The target is a glutathione S-transferase family protein from Kordiimonadaceae.

Target sequence: MSRTVYFVSGSPFAWRVMLALGLKGLDYQAKRLVFDEGDTQKPEYLALNPRGKVPTLVDGEVTVYESLAILAFLDRAYPDVPLLGETPADAALVWRRALEIDNYLASALTGAARPIFTQTFAGKEAEINENFAKVRAEIENTAGWLDGNDFMAGSAPTAVDVSLYPPLAMLRRVGPQLAGVPGIEANLPDFETDLPELAAWMKRVEALPGFDAAYPPHWREAA

Starting nanobody, numbered sequentially along the chain: QGQLVESGGGLVQPGGSLRLSCADAGSTEVFIAMGWYRQAPGKERELVARITGRGRTNYADFVKGRFTISRDNAKSTLYLQMNSLKPEDTAMYYCAKRVLRPLWDLTDYWGQGTRVTVSA

Modelled complex:
């Protein structure tokens, strides 16, 4: 066993990498770090990832961090199940959509999250809700990417699918709960009712090889 | 991390009333909901009642209007008013709190429980 993925349970960027490893049929040791225990800031971890973030992949003598860089490494090292497109046109499409997820969906989620989780929530409700409006728009935009296909860039899963699924799964889990928080008007779609093609796509991702091994462990531990 | 401490349990006759309290000390996390759960001997833990940060309530079917959940935000205390108690209500009663943590994580905290016994 020569591959280790360092992750925090529920991190969408770490989850992306573990889903990619599953799709490629690659064994790995999943090394769980705990954010609240300061694990990502310990000297032994910072020696692997000086940014103190997850994920980090160690594969033999190669250490790589930044989740899209990890996917690029995996595609080059293990090309049998390509995730980043084989033609110039396919690569352009896959990379563009993966970057749109990070630059627009993830950015809006971070903008909503920052006031909530730094305990500076009071007085920032409008900012939070504006970012949730952007999240809703990006979710709807990504539903259009299917365009009658089974996956987000065609008939087979790619980096787009493994990049998009984790934040949507997180939002599906947390979205109904946000209705209970005063001042937050997330108004996230009920995927089954409002975006049934996206919900069906999520079930297709959940049926992919290695999905169960990549599932956030603390979601199983929470009843 | 907040600590949940239940009180108000005890022995009561059928038809009687009890008021359970749950003190929610020291919590600064984003509050989603609090609830009361119960576990009778040999049975799985089950929801009794839940209240959200906005005050919306949800009750298990077996409650049938006999119990009322409420929260005093100034005292950070959750209550369960239990009326018309039946022997079937005998159980350990647990307070639970759901919070939203970084990475959009939903986390549940549990108290140690308070015992309710309904017998003639």
């Amino acid at each position: 066993m020569s591959r280790t993925v360092y992750f925090v349970s529920g991190s969408p960027f770490a989850w992306r990498v573990m889903l990619a490893l599953g799709l490629k049929g690659l064994d790995y040791q999943a090394k769980r770090l705990v954010f609240d225990e300061g694990d990502t800031q310990k000297p032994e971890y910072l020696a692997l990832n000086p940014r103190g973030k997850v994920p980090t992949l160690v594969d033999g003598e190669v250490t790589v961090y930044e989740s899209l860089a990890i996917l690029a490494f995996l595609d080059r090292a293990y090309p049998d199940v390509p995730l980043l497109g084989e033609t110039p046109a396919d690569a352009a499409l896959v990379w563009r959509r993966a970057l749109e997820i990070d630059n627009y969906l993830a950015s809006a989620l971070t903008g909503a999250a920052r006031p909530i989780f730094t305990q500076t929530f009071a007085g920032k409700e409008a900012e939070i809700n504006e970012n949730f409006a952007k999240v809703r728009a990006e979710i709807e935009n990504t539903a259009g990417w299917l365009d009658g296909n089974d996956f987000m860039a065609g008939s087979a899963p790619t980096a787009v699918d493994v990049s998009l699924y984790p934040p949507l799964a997180m939002l599906r889990r947390v979205g109904p709960q946000l209705a209970g928080v005063p001042g937050i008007e997330a108004n996230l779609p009920d995927f089954e009712t409002d975006l049934p093609e996206l919900a069906a796509w999520m079930k297709r991702v959940e049926a992919l090889p290695g999905f169960d091994a990549a599932y956030p462990p603390h979601w199983r531990e929470a009843a | 991390q907040g600590q949940l401490v239940e009180s108000g349990g005890g022995l009561v006759q059928p038809g009687g009333s009890l008021r359970l309290s749950c003190a929610d000390a020291g919590s600064t996390e984003v509050f989603i909901a609090m609830g009361w759960y119960r576990q009778a001997p040999g049975k799985e833990r089950e929801l009794v009642a839940r209240i959200t940060g906005r005050g919306r309530t949800n009750y298990a079917d077996f409650v049938k209007g006999r119990f009322t959940i409420s929260r005093d935000n100034a005292k950070s205390t959750l209550y369960l008013q239990m009326n018309s108690l039946k022997p079937e209500d005998t159980a350990m009663y647990y307070c639970a709190k759901r919070v939203l943590r970084p990475l959009w994580d939903l986390t549940d905290y549990w108290g140690q429980g308070t015992r309710v016994t309904v017998s003639a």

All structures and changes in binding described here are computed predictions, and none has been checked by experiment.

## Round 1: position 30

V30→A, in CDR1, is predicted to bind worse than the starting nanobody, which remains the template. The valine rests against the target's I116 and V181, whereas the alanine variant cannot be placed reliably. Alanine is probably too short to cover this hydrophobic patch.

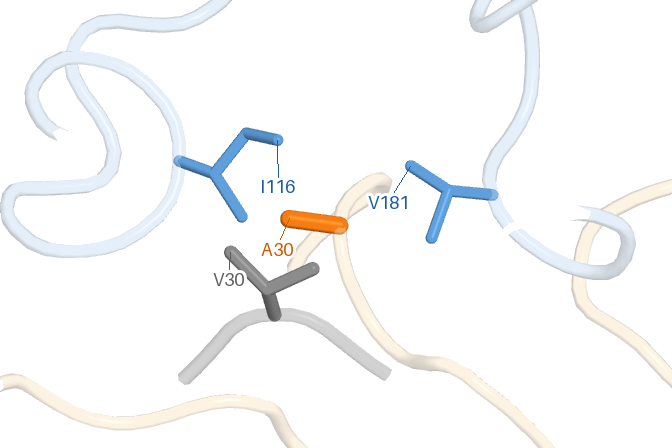
V30→A beside target residues I116 and V181, with the old side chain in gray, the new one in orange and the target's residues in blue. Only one of the repeated predictions is pictured each time, with dashes for its possible hydrogen bonds; only those that persist from model to model count as bonds in the text.

## Round 2: position 103

L103→N, in CDR3, gives a predicted gain and enters the template. The leucine only grazes the target's V8 and M170, and the asparagine makes equally light contact with its F35 and F117. A small polar group may suit a position that buries so little, but the contacts do not explain the gain.

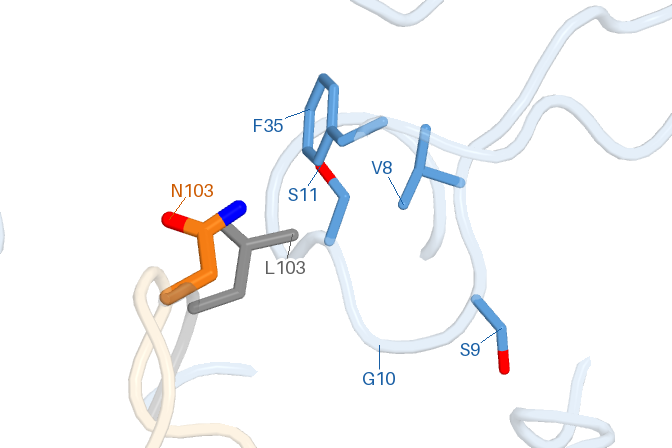
L103→N with target residues V8, S9, G10, S11 and F35.

## Round 3: position 102

P102→E, in CDR3, is computed to be strongly unfavorable, and the template keeps its proline. That ring lies against the target's F117, while glutamate lies against its F35 instead.

Other contacts shift too. The binder's E29, L100 and N103 pick up target residues Q119, I116 and S11, respectively, but its V30 loses V181 and its W104 loses A112 and I116. Proline restricts the backbone, so removing it may loosen the loop, and a charge among aromatic rings probably adds to the cost.

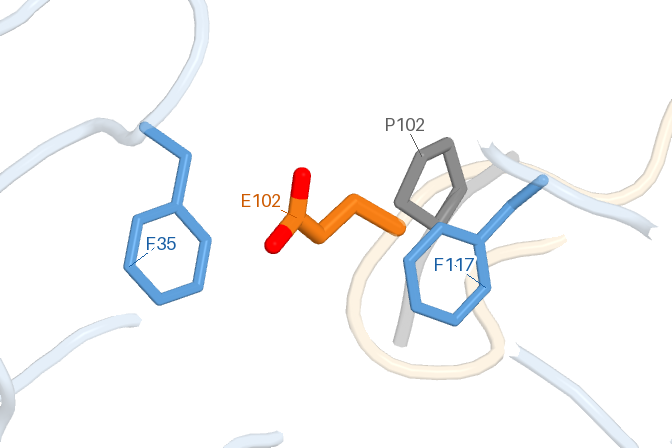
P102→E with target residues F35 and F117.

## Round 4: position 31

With F31→L in CDR1, the nanobody is predicted to bind better, and the edit is carried forward alongside N103. Phenylalanine just brushes the target's V181, and leucine brushes G180 and V181. So small a difference offers no clear explanation, though a less bulky hydrophobic residue may fit more easily within the binder's own loop.

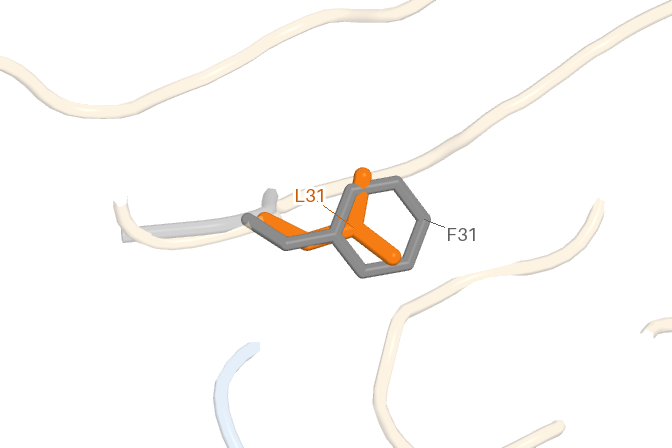
F31→L, with no target residue near enough to be drawn.

## Round 5: position 104

W104→N, in CDR3, brings a large predicted loss and is dropped. In the template, tryptophan occupies a hydrophobic pocket lined by the target's L109, A112, A113, I116, F117, F132, M170 and V174. With asparagine, no dependable bound arrangement emerges. A short polar amide presumably cannot replace the broad surface of the indole ring.

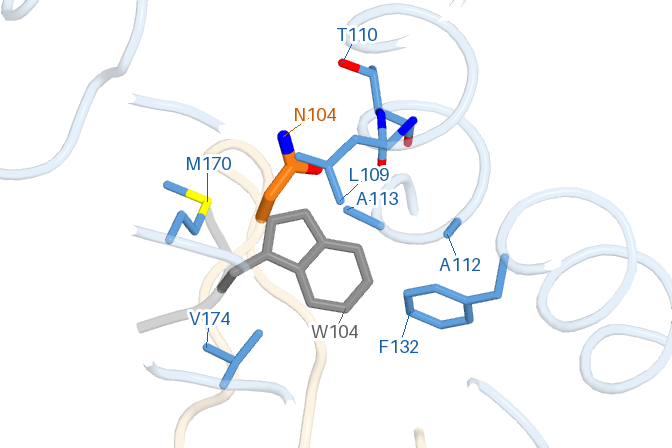
W104→N among target residues including L109, A112, A113, F132 and M170.

## Round 6: position 54

The CDR2 edit R54→W is predicted to bind much worse, so the template stands. Arginine hydrogen-bonds to the target's backbone at A179, V181 and I184, lies along G180, V181 and P182, and forms a salt bridge with E185. Its own backbone also bonds to that of G180. The tryptophan variant has no trustworthy placement, which suggests that a wide, rigid ring fits poorly against this turn of the target.

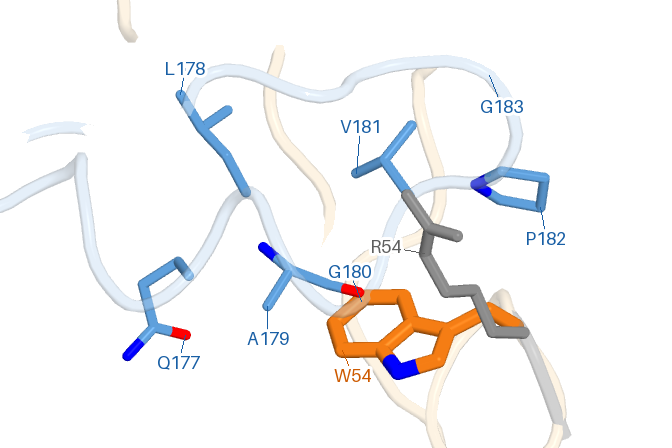
R54→W laid onto the template's pose, with target residues Q177 through G183.

## Round 7: position 100

A large predicted loss follows from L100→T in CDR3, and leucine is retained. It presses against the target's F117, as do the binder's P102 and W104, while the position of the threonine variant is uncertain. Threonine is shorter, more polar and branched close to the backbone, any of which could disturb this hydrophobic cluster.

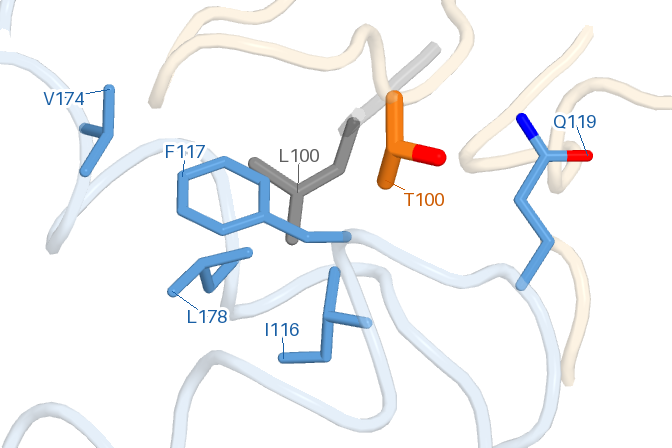
L100→T with target residues I116, F117, Q119, V174 and L178.

## Round 8: position 53

G53→K, in CDR2, is computed to be highly unfavorable and is not kept. The glycine makes a main-chain hydrogen bond with the target's G180, and the lysine variant finds no well-defined fit. Where two backbones approach this closely, there may be no room for a long side chain, or the loop may need a conformation that glycine adopts most easily.

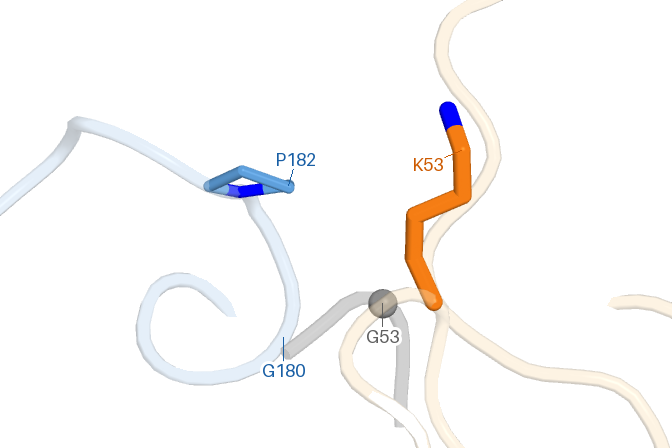
G53→K with target residues G180 and P182.

## Round 9: position 98

R98→Y, in CDR3, is predicted to bind worse, leaving the template unchanged. Arginine donates a hydrogen bond to the target's Q177, whereas tyrosine holds no consistent contact with the target. The stiff ring probably cannot bring its hydroxyl to the spot that the flexible arginine reaches.

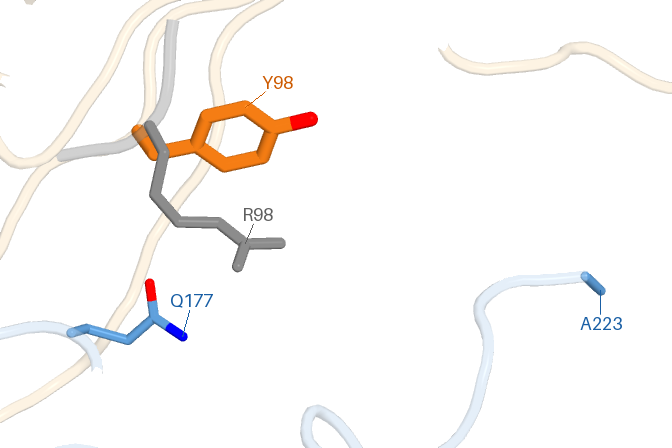
R98→Y with target residues Q177 and A223.

## Round 10: position 54

R54→F produces a large predicted loss and is set aside. Arginine's bonds to the target's backbone and its salt bridge with E185 give way to a complex that cannot be modelled with confidence. The parallel with tryptophan supports the inference that aromatic bulk is poorly accommodated here.

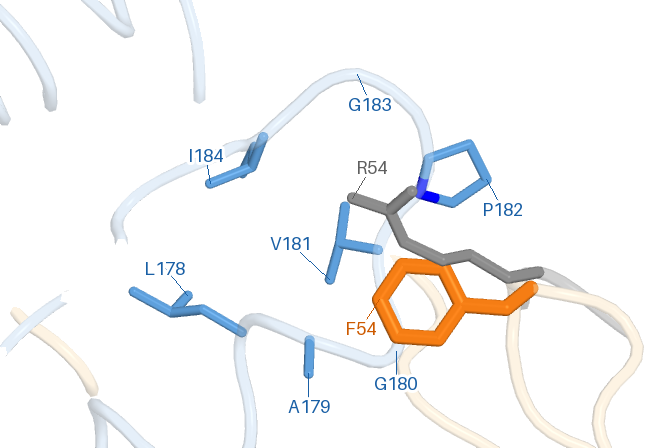
R54→F laid onto the template's pose, with target residues L178 through I184.

## Round 11: position 104

W104→Y is computed to be strongly unfavorable, so tryptophan stays. It spans the target's pocket from L109 to M170, while the tyrosine variant, like the asparagine one, lacks a reliable binding geometry. An aromatic ring alone is apparently not enough: tyrosine is smaller and would bring a hydroxyl into largely nonpolar surroundings.

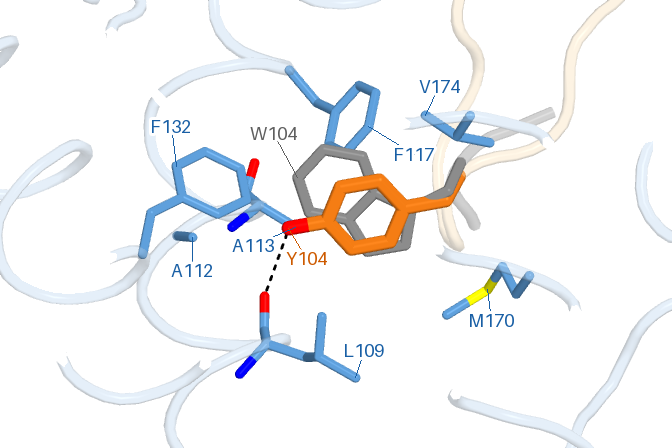
W104→Y among target residues including L109, F117, F132, M170 and V174.

## Round 12: position 54

R54→S leaves predicted binding about the same, and the template keeps arginine. Serine preserves the hydrogen bond to the target's A179 backbone, the main-chain bond with G180 and the contact with P182. It gives up the rest, including the bonds to V181 and I184 and the salt bridge with E185.

Those extra interactions seem to add little overall, perhaps because water competes for them. The aromatic edits at this position are therefore more plausibly penalized for their shape than for removing the charge.

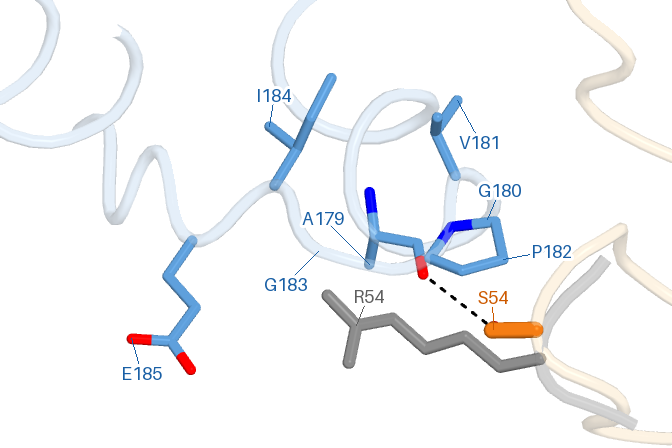
R54→S with target residues A179 through E185.

## Round 13: position 102

P102→I results in a predicted loss and is not carried forward. Isoleucine still meets the target's F117, and the binder's T28 gains a hydrogen bond to the target's Q119, so the contacts alone do not account for the result. Taken with the larger loss for glutamate, it suggests that a nonpolar side chain does part of the job and that proline also shapes the loop.

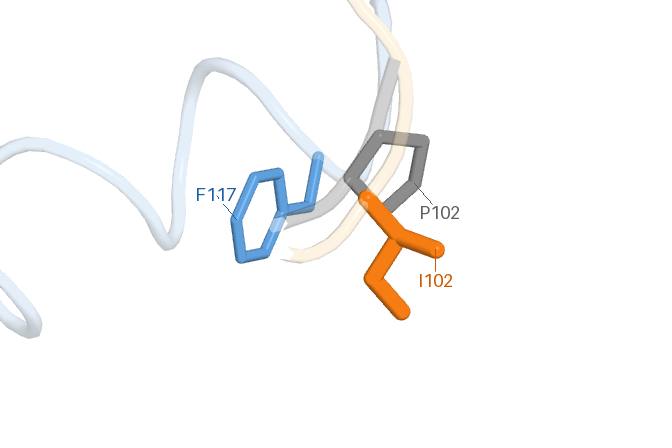
P102→I with target residue F117.

## Round 14: position 31

With L31→K, the nanobody is predicted to bind far worse, and leucine remains. Leucine only skims the target's G180 and V181, yet the lysine variant has no convincing bound position. Such light contacts do not explain so large a change. Since both leucine and phenylalanine fare better, hydrophobic character here may help to organize CDR1.

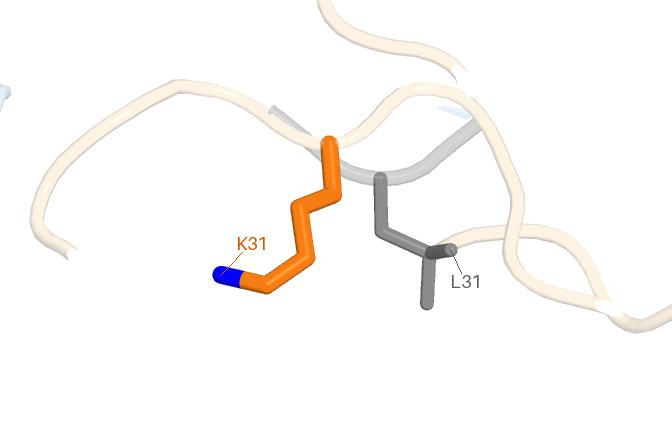
L31→K, with no target residue close enough to appear.

## Round 15: position 106

L106→Y, in CDR3, is computed to be favorable and joins the template. Leucine sits against the target's V174 and Q177, and tyrosine keeps both while also reaching R173. Elsewhere, the binder's V30 gains contact with the target's F121, and its L100 with L178. The binder's W104 adds a hydrogen bond to the backbone of the target's L109 but loses touch with V174.

A flat ring with a polar tip suits this partly polar helix face. The gain may come from that fit, from the accompanying shifts, or from both.

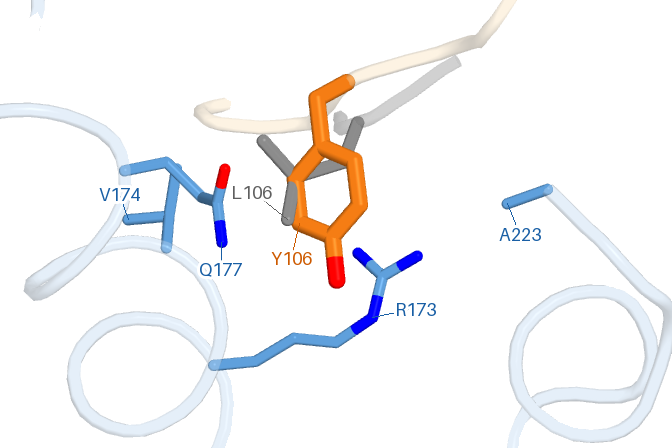
L106→Y with target residues R173, V174, Q177 and A223.

## The resulting design

The best design of the series carries F31→L + L103→N + L106→Y and is predicted to bind far better than the starting nanobody, with a confidently modelled interface.

Final sequence: QGQLVESGGGLVQPGGSLRLSCADAGSTEVLIAMGWYRQAPGKERELVARITGRGRTNYADFVKGRFTISRDNAKSTLYLQMNSLKPEDTAMYYCAKRVLRPNWDYTDYWGQGTRVTVSA

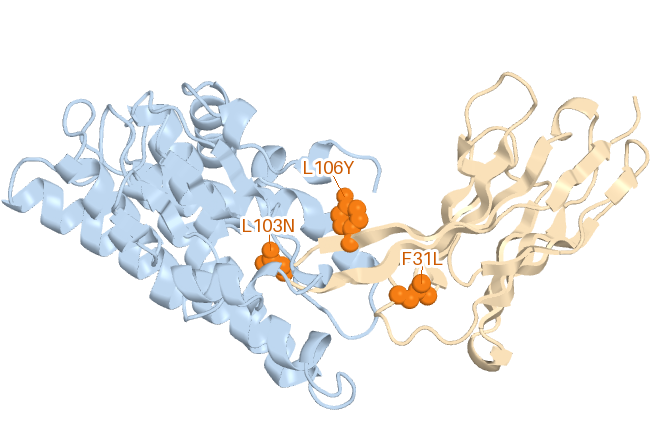
The whole final complex, with the target in pale blue, the binder in pale orange and the side chains from F31→L + L103→N + L106→Y as orange spheres.

## What this target wants from a binder

The predictions favor a hydrophobic core in CDR3. The binder's W104 fills the pocket between the target's helices, while its L100 and P102 gather around the target's F117. Tryptophan, leucine and proline are worth keeping here, since even tyrosine at 104 and isoleucine at 102 bring predicted losses.

Along the target's R173, V174 and Q177, the preferred binder residues are tyrosine over leucine at 106 and arginine over tyrosine at 98. In the final model, the binder's D105 also pairs with the target's R173 and H218, its R101 with D36, its I32 with Q177 and its T52 with G180, although no edit tests these positions.

In CDR2, the predictions favor a close backbone approach to the target's G180, with glycine at binder position 53 and a nonaromatic hydrogen-bond donor, arginine or serine, at 54. Lysine at 53 and aromatic rings at 54 are best avoided.

At the edge of the interface, the computed preferences are for valine over alanine at binder position 30, leucine at 31 and asparagine over leucine at 103. Light contact does not make a position free to vary: lysine at 31 carries a large predicted loss.